# Minibinder substitutions against a PemK/MazF family toxin

The binder covered a surface made of the target's proline- and arginine-rich N-terminal stretch, several other loops and neighbouring strands. The target was a PemK/MazF family toxin from a type II toxin-antitoxin system of Verrucomicrobiota. All structures and binding outcomes here came from computation rather than experiment.

Target sequence: MTSRGPRWPSRRLRFGTTPKMPSTTNYNRGDVVLVPFPFTDLTTSKQRPALVVSADNYNATRRDVVVVAITSQLPAVIAADEYEIGAPDLAACGLPKSSLVKLSKVVTLHQQLVVKRMGRMPAATLAQIPAQLREFFS

Starting minibinder, 93 residues: QGYSFEEIVEIAVNLAEYMEREGLTIKELLEKARREGYKEVLEASDAISNYFLQNHFSEEEALRLVRRYLEREGLGDEWEVVKEVVEHAFDYD

Folding the sequences together gives this model.
């Protein structure tokens, strides 16, 4: 019998909602952001990377931002509505490993829910995303 | 409201010990926690993932630093189960 059973740190894990300080940072298309997205169980708040795809003018004048999900799950075959962020771009995007943009997983959320900007997709890479989105919604 | 690195590793060790006691993988533990309403377990897993993403760790760097900390603290024999917890923290799907 071991006496080393689990115990939480001396500071207890937070439960319930704690208001986040309002962000004063405007987000721009191409920013990689950390958001509570996607979820259907409001008792947890796992944060996920996402790519800002809404136009800069929208982001500057509205309270919302439109993002697409970024997943760590890389398929054997990249679909037409997917874009792989590989090793050359990871540092600029602030991503911990190769990741996949899922253009079909579009979410609108209040800008105050954005946790932080992780980084920014390089301009050359970003240039492909609006064209792929247009094709997806055509 | 941020956790320190050391606090995050302590949370990961606590999850690993619970996994060992129940004979569960991290995915099985979280599925059981969702099914049975163990909010604290879900929040612990989220805290670990959120910490590493917010602080810009690569997965390789996180694994290396957690292992080194465990060895320093005399918890090196926990590494294989704690490794599973840390790897899961970098699974954003």
């Amino acid at each position: 019998m071991t006496s080393r059973g689990p115990r939480w740190p001396s500071r207890r894990l937070r439960f319930g909602t704690t208001p986040k300080m309002p962000s004063t940072t405007n987000y721009n298309r191409g920013d990689v952001v950390l958001v509570p997205f996607p979820f259907t169980d409001l008792t947890t708040s796992k944060q996920r990377p996402a790519l800002v795809v809404s136009a800069d003018n929208y982001n500057a004048t509205r309270r919302d931002v439109v993002v697409v999900a970024i997943t760590s799950q890389l398929p054997a075959v990249i679909a037409a509505d997917e874009y792989e962020i590989g090793a050359p771009d990871l540092a600029a995007c602030g991503l911990p490993k190769s990741s996949l943009v899922k253009l079909s997983k579009v979410v609108t959320l209040h800008q105050q829910l954005v946790v932080k900007r992780m980084g920014r997709m390089p301009a050359a890479t970003l240039a492909q995303i609006p064209a792929q989105l247009r094709e997806f919604f055509s | 409201q941020g956790y320190s690195f050391e606090e995050i590793v302590e949370i990961a060790v606590n999850l690993a010990e619970y996994m060992e006691r129940e004979g569960l993988t991290i995915k099985e533990l979280l599925e059981k926690a969702r099914r049975e309403g163990y909010k604290e377990v879900l929040e612990a897993s989220d805290a670990i993932s959120n910490y590493f993403l917010q602080n810009h760790f690569s997965e390789e760097e996180a694994l290396r630093l957690v292992r080194r900390y465990l060895e320093r603290e005399g918890l090196g024999d926990e590494w294989e189960v704690v490794k599973e917890v840390v790897e899961h923290a970098f699974d954003y799907d």

Binder helix 1 lay along the target's N-terminal stretch, helix 3 crossed target Leu34 and Ser45 to Gln47, and the binder's tail reached target Ile70 to Gln73. Each variant was made from the current lead, the best design up to that point.

Variant 1. Swapping in Q54L and D93L left a far weaker predicted binder. In helix 3, Leu54 still touched target Leu34 and Lys116 but lost glutamine's hydrogen bonds to Gln47 and Lys116. At the binder's C-terminus, Leu93 bonded to target Thr71 only through its backbone. Both sites probably suited polar side chains.

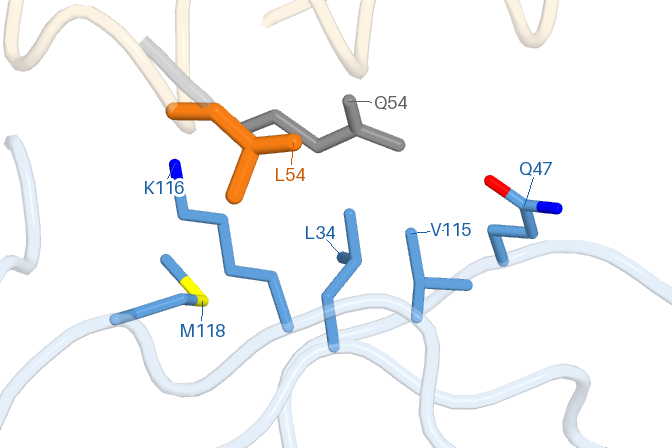
Q54L, with the old side chain gray, the new one orange, and target residues including Leu34, Gln47 and Lys116 blue. Here and below, any dashes link polar atoms that lie close in one sampled model; the text follows the consensus of the predictions, so the two can differ.

Variant 2. For S49M with N50T, both in helix 3, predicted binding was lower. Met49 gained contact with target Gln47, but Thr50 rested against target Leu34 without asparagine's hydrogen bonds to the Ser45 and Gln47 backbone. The shorter, branched threonine may have been unable to reach that loop.

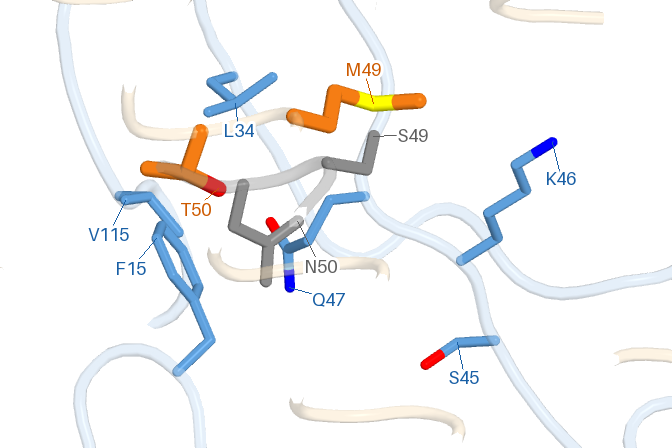
S49M and N50T with target Leu34, Ser45, Lys46 and Gln47.

Variant 3. In terms of predicted binding, L42I with H56N was an improvement, and this became the current lead. Ile42 in helix 3 met target Thr44, where leucine had no lasting contact. In the following loop, Asn56 kept histidine's hydrogen bond to target Lys116 and exchanged packing against Met118 for bonds to the Gly94 and Met118 backbone. A small amide plausibly fitted there, though neither substitution was tested alone.

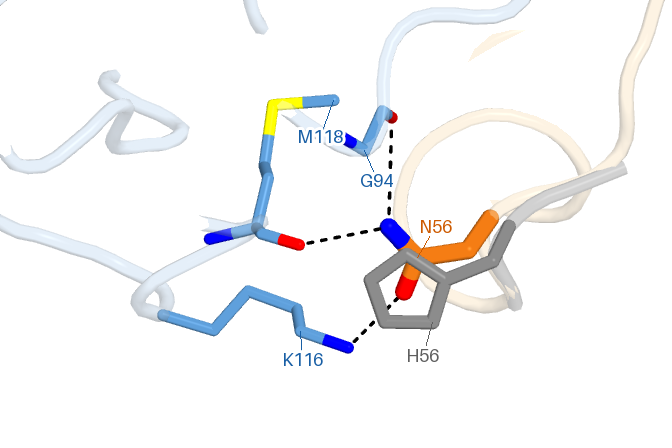
H56N with target Gly94, Lys116 and Met118.

Variant 4. Introducing D46P and D93Y made the design a much weaker binder in the prediction, with no reliable placement on the target. Asp46 in helix 3 had hydrogen-bonded to target Thr44 and Ser45, and binder Asp93 to target Thr71. Proline lacks a polar side chain and may also have distorted the helix.

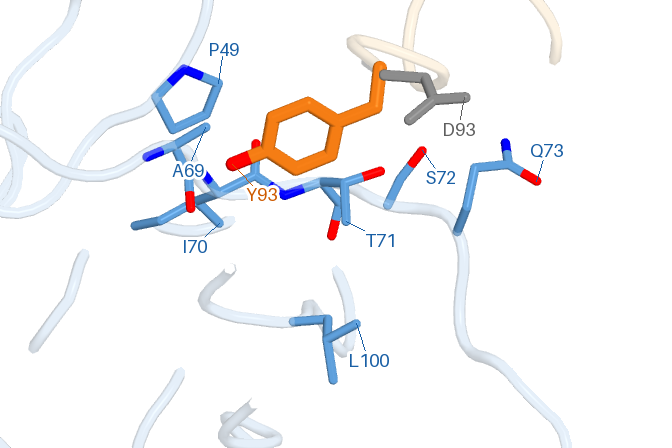
D93Y laid onto the earlier design's pose, with target Thr71, Ser72 and Gln73.

Variant 5. For R21E with I42P, computed binding was steady. Glu21 in helix 1 lost arginine's hydrogen bond to the target Arg4 backbone, and binder Pro42 gave up the contact with target Thr44. Both contacts therefore seemed dispensable.

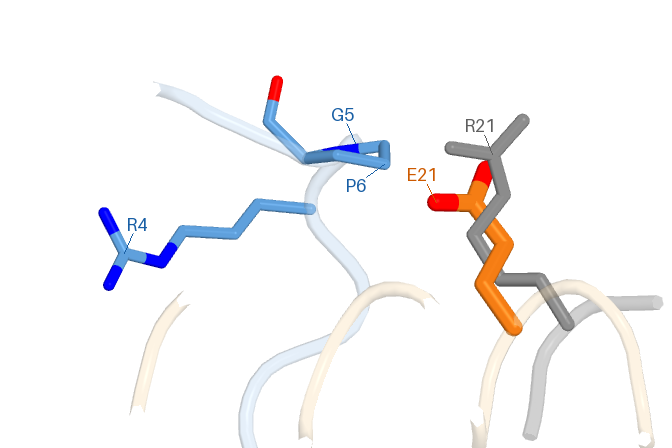
R21E with target Arg4, Gly5 and Pro6.

Variant 6. Q1R with E59K was a large step backward in predicted binding. Binder Arg1 gained contact with target Leu13. In helix 4, Glu59 had formed a salt bridge with target Lys97 and a backbone bond with Pro96, whereas Lys59 put a like charge beside that lysine. Repulsion was a likely contributor, and binder Asn56 also lost both bonds to the target backbone.

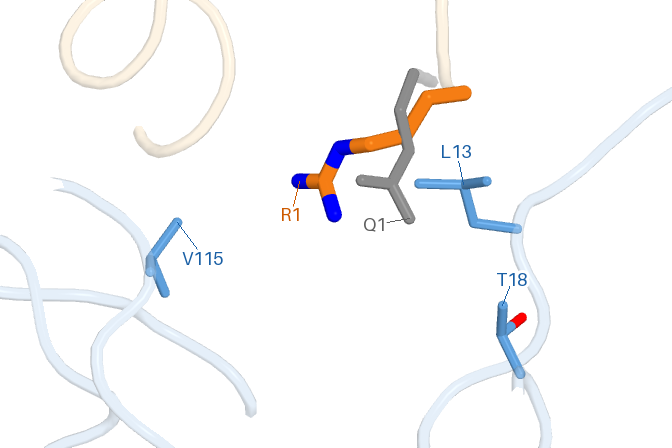
Q1R with target Leu13, Thr18 and Val115.

Variant 7. Swapping in R21E and F90M left an about equally good predicted binder. The bond to target Arg4 disappeared again. In helix 5, Met90 lay against target Pro96 as phenylalanine had, though without the backbone bond to Lys97, suggesting that another nonpolar side chain could serve.

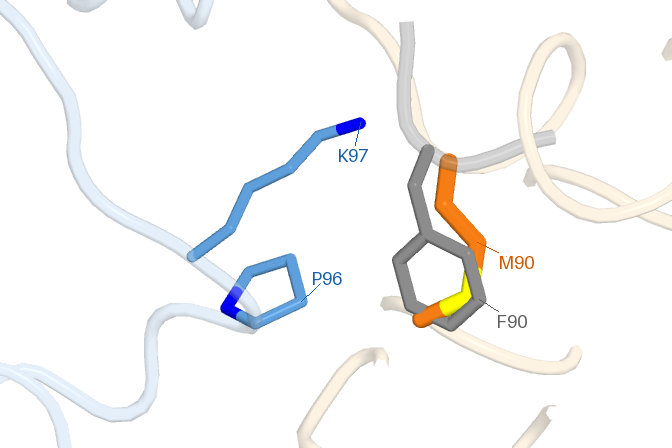
F90M with target Pro96 and Lys97.

Variant 8. For N14T with R21I, modelled binding was essentially unchanged. Thr14 in helix 1 preserved asparagine's contacts with target Pro6 and Trp8 and its hydrogen bond to the Arg7 backbone, as a small polar residue might. Binder Ile21 made no lasting contact.

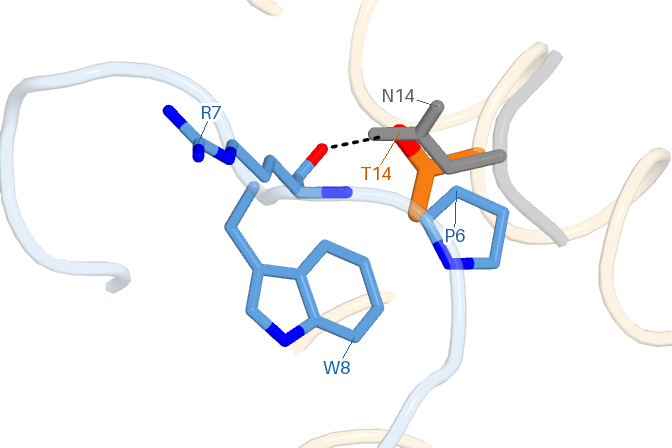
N14T with target Pro6, Arg7 and Trp8.

Variant 9. In predicted binding, D46N with N56W was a step backward from the current lead. Binder Asn46 retained target Thr44 and Lys46 but lost Phe15 and Ser45. Binder Trp56 kept the bond to the target Met118 backbone but lost those to Gly94 and Lys116. Either the missing charge or the added bulk could have been responsible.

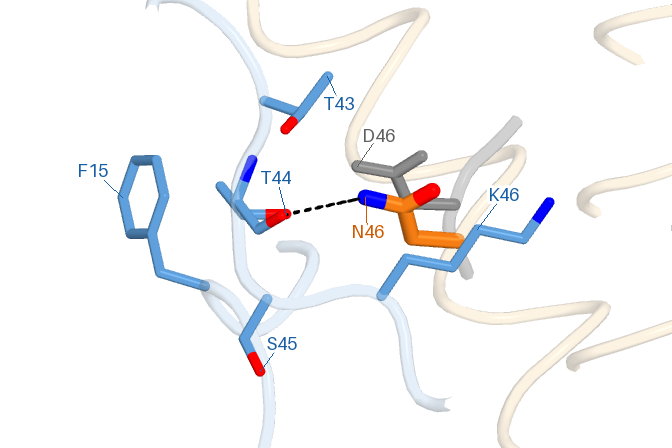
D46N with target Phe15, Thr44, Ser45 and Lys46.

Variant 10. Introducing L53N and N56Q gave a far weaker predicted binder. Leu53 in helix 3 had spanned target Leu34 and Pro96, a nonpolar patch probably ill suited to asparagine, which touched only Leu34. The longer binder Gln56 still bonded to target Lys116 and Met118 but missed Gly94. Binder Glu59 and Phe90 also lost their backbone bonds to the target.

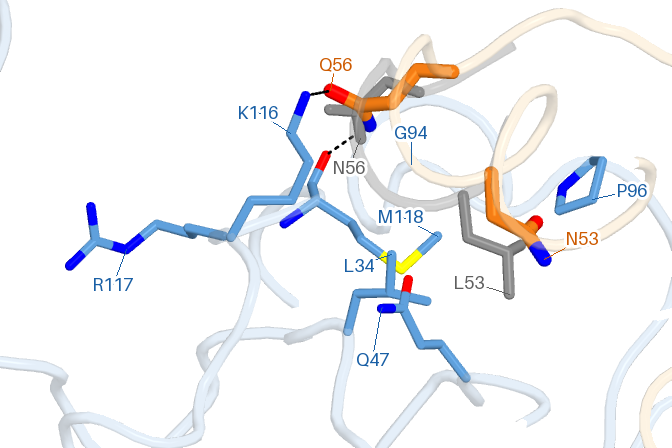
L53N and N56Q with target Leu34, Gly94, Pro96, Lys116 and Met118.

Variant 11. For Q54F with D93Y, computed binding was much lower. Binder Phe54 kept contact with target Leu34 and Val115 but could not supply glutamine's hydrogen bond to Gln47. The binder shifted, and its Tyr93 occupied the target site around Pro49, Ile70 and Ser99 that binder Tyr92 had held in the lead. Those contacts thus probably added little.

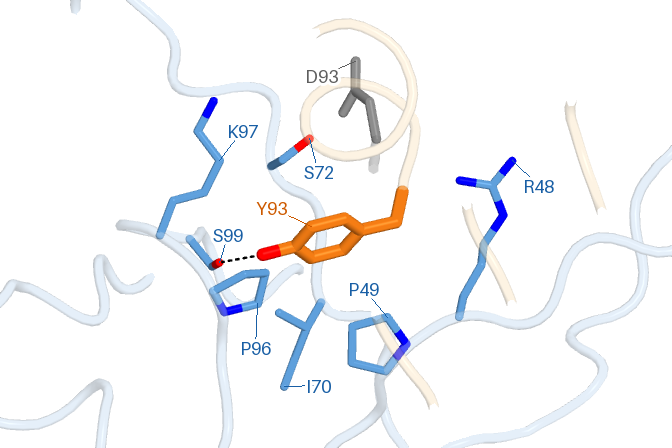
D93Y, with the old binder laid onto the new pose, near target Pro49, Ile70, Ser72 and Ser99.

Variant 12. Y18W with F90L was an improvement in predicted binding and became the current lead. In helix 1, the larger Trp18 ring covered target Gly5 as well as Pro6. Binder Leu90 kept phenylalanine's contacts with target Pro96 and Lys97, while binder Leu53 gained target Met118. Better packing may have explained the gain, but the two substitutions were not separated.

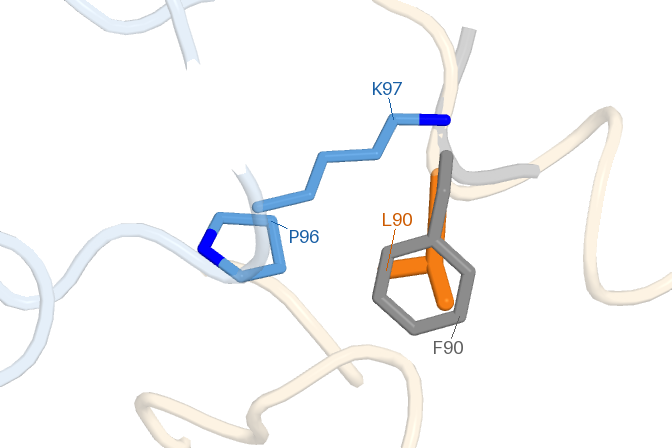
F90L with target Pro96 and Lys97.

Variant 13. Swapping in N14Y and Y51F left a binder predicted to be about as good. Binder Tyr14 traded the hydrogen bond to the target Arg7 backbone for packing along Pro6 to Pro9, perhaps an even exchange. Position 51 in helix 3 made no lasting target contact with either ring.

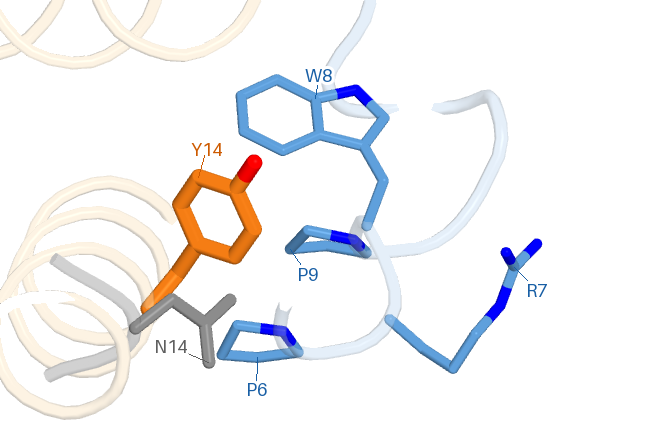
N14Y with target Pro6, Arg7, Trp8 and Pro9.

Variant 14. For E40L with Y92E, predicted binding was sharply lower. Leu40 in helix 3 settled against target Trp8, which glutamate had only grazed. In the tail, Glu92 kept the backbone bonds but lost tyrosine's packing against target Ile70, Ser72 and Pro96 and its hydrogen bond to Ser99. A charged group was probably a poor replacement for the ring in this partly nonpolar site.

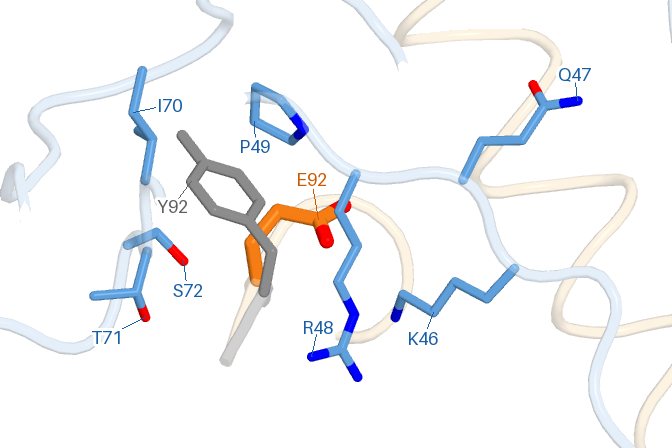
Y92E with target Pro49, Ile70, Thr71 and Ser72.

Variant 15. In modelled binding, E10Y with N50P fell far behind the current lead. Tyr10 in helix 1 gained packing against target Trp8 and Pro9. Binder Pro50 still touched target Gln47 but lost the bonds to the Ser45 and Gln47 backbone, as threonine had, and may also have strained helix 3.

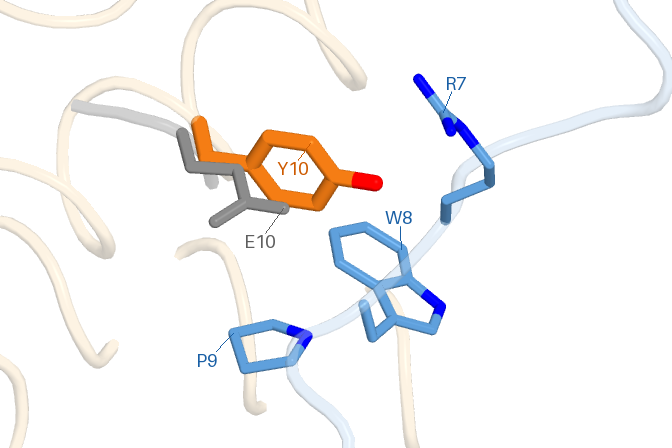
E10Y with target Arg7, Trp8 and Pro9.

Variant 16. Introducing G2S and L90K left a much weaker predicted binder. Near the binder's N-terminus, Ser2 lost glycine's backbone bond to target Arg11. Binder Lys90 still touched target Pro96 but lost its backbone bond to Lys97. Methionine had lost that bond without evident cost, so the added positive charge or the change at position 2 seemed likelier causes.

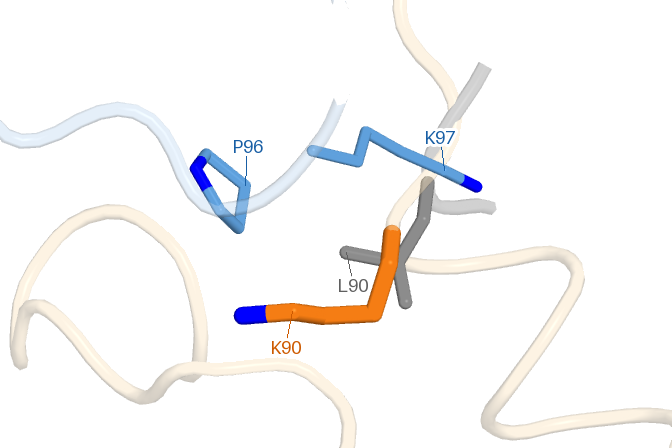
L90K with target Pro96 and Lys97.

Variant 17. For Y3Q with E43D, predicted binding held steady. Binder Gln3 lost tyrosine's hydrogen bond to the target Arg12 backbone and only brushed Leu13 and Arg14. Asp43 in helix 3 kept glutamate's charge and its contact with target Phe15. New contacts from binder Trp18 and Val41 to target Trp8 may have offset the loss.

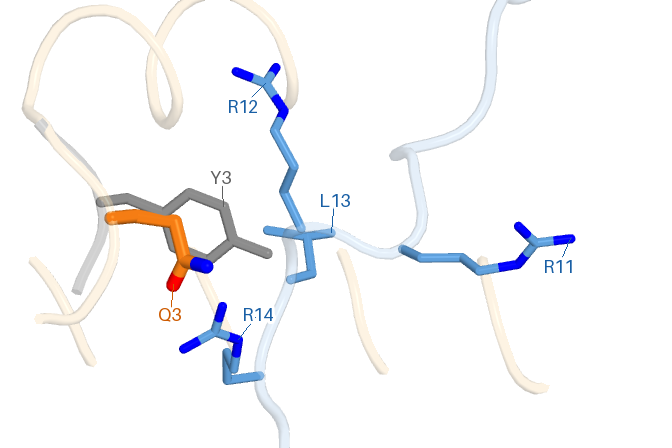
Y3Q with target Arg11, Arg12, Leu13 and Arg14.

The best design overall was variant 12, carrying Y18W, L42I, H56N and F90L. It was predicted to bind far better than the starting design, with a confidently modelled interface.

Final sequence: QGYSFEEIVEIAVNLAEWMEREGLTIKELLEKARREGYKEVIEASDAISNYFLQNNFSEEEALRLVRRYLEREGLGDEWEVVKEVVEHALDYD

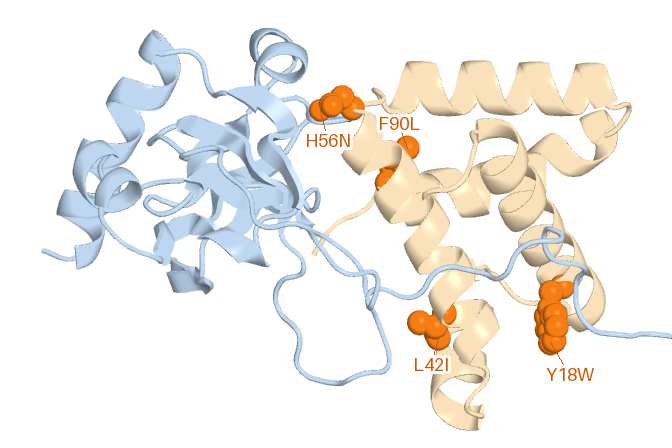
The final complex, with the target pale blue, the binder pale orange and side chains that differ from the start as orange spheres.

Because substitutions came in pairs, preferences at single positions remained inferences. The predictions favored polar side chains in and just after helix 3: binder Asp46, Asn50 and Gln54 for the target's Thr44 to Gln47 loop, and a compact Asn56 for the target's Gly94 and Met118 backbone. Around target Pro96 they favored nonpolar binder residues at 53 and 90 and the ring of Tyr92, with acidic Glu59 and Asp93 facing target Lys97 and Arg48, respectively. Binder Trp18 covered target Gly5 and Pro6, while binder positions 3, 14, 21, 42, 43 and 51 tolerated the changes tried.

The predictions disfavored proline at binder positions 46 and 50, positive charge near target Lys97, polar or charged replacements for binder Leu53 and Tyr92, and hydrophobic replacements for binder Gln54, Asn56 and Asp93. Extra packing against the target's N-terminal stretch did not make up for losses at these positions.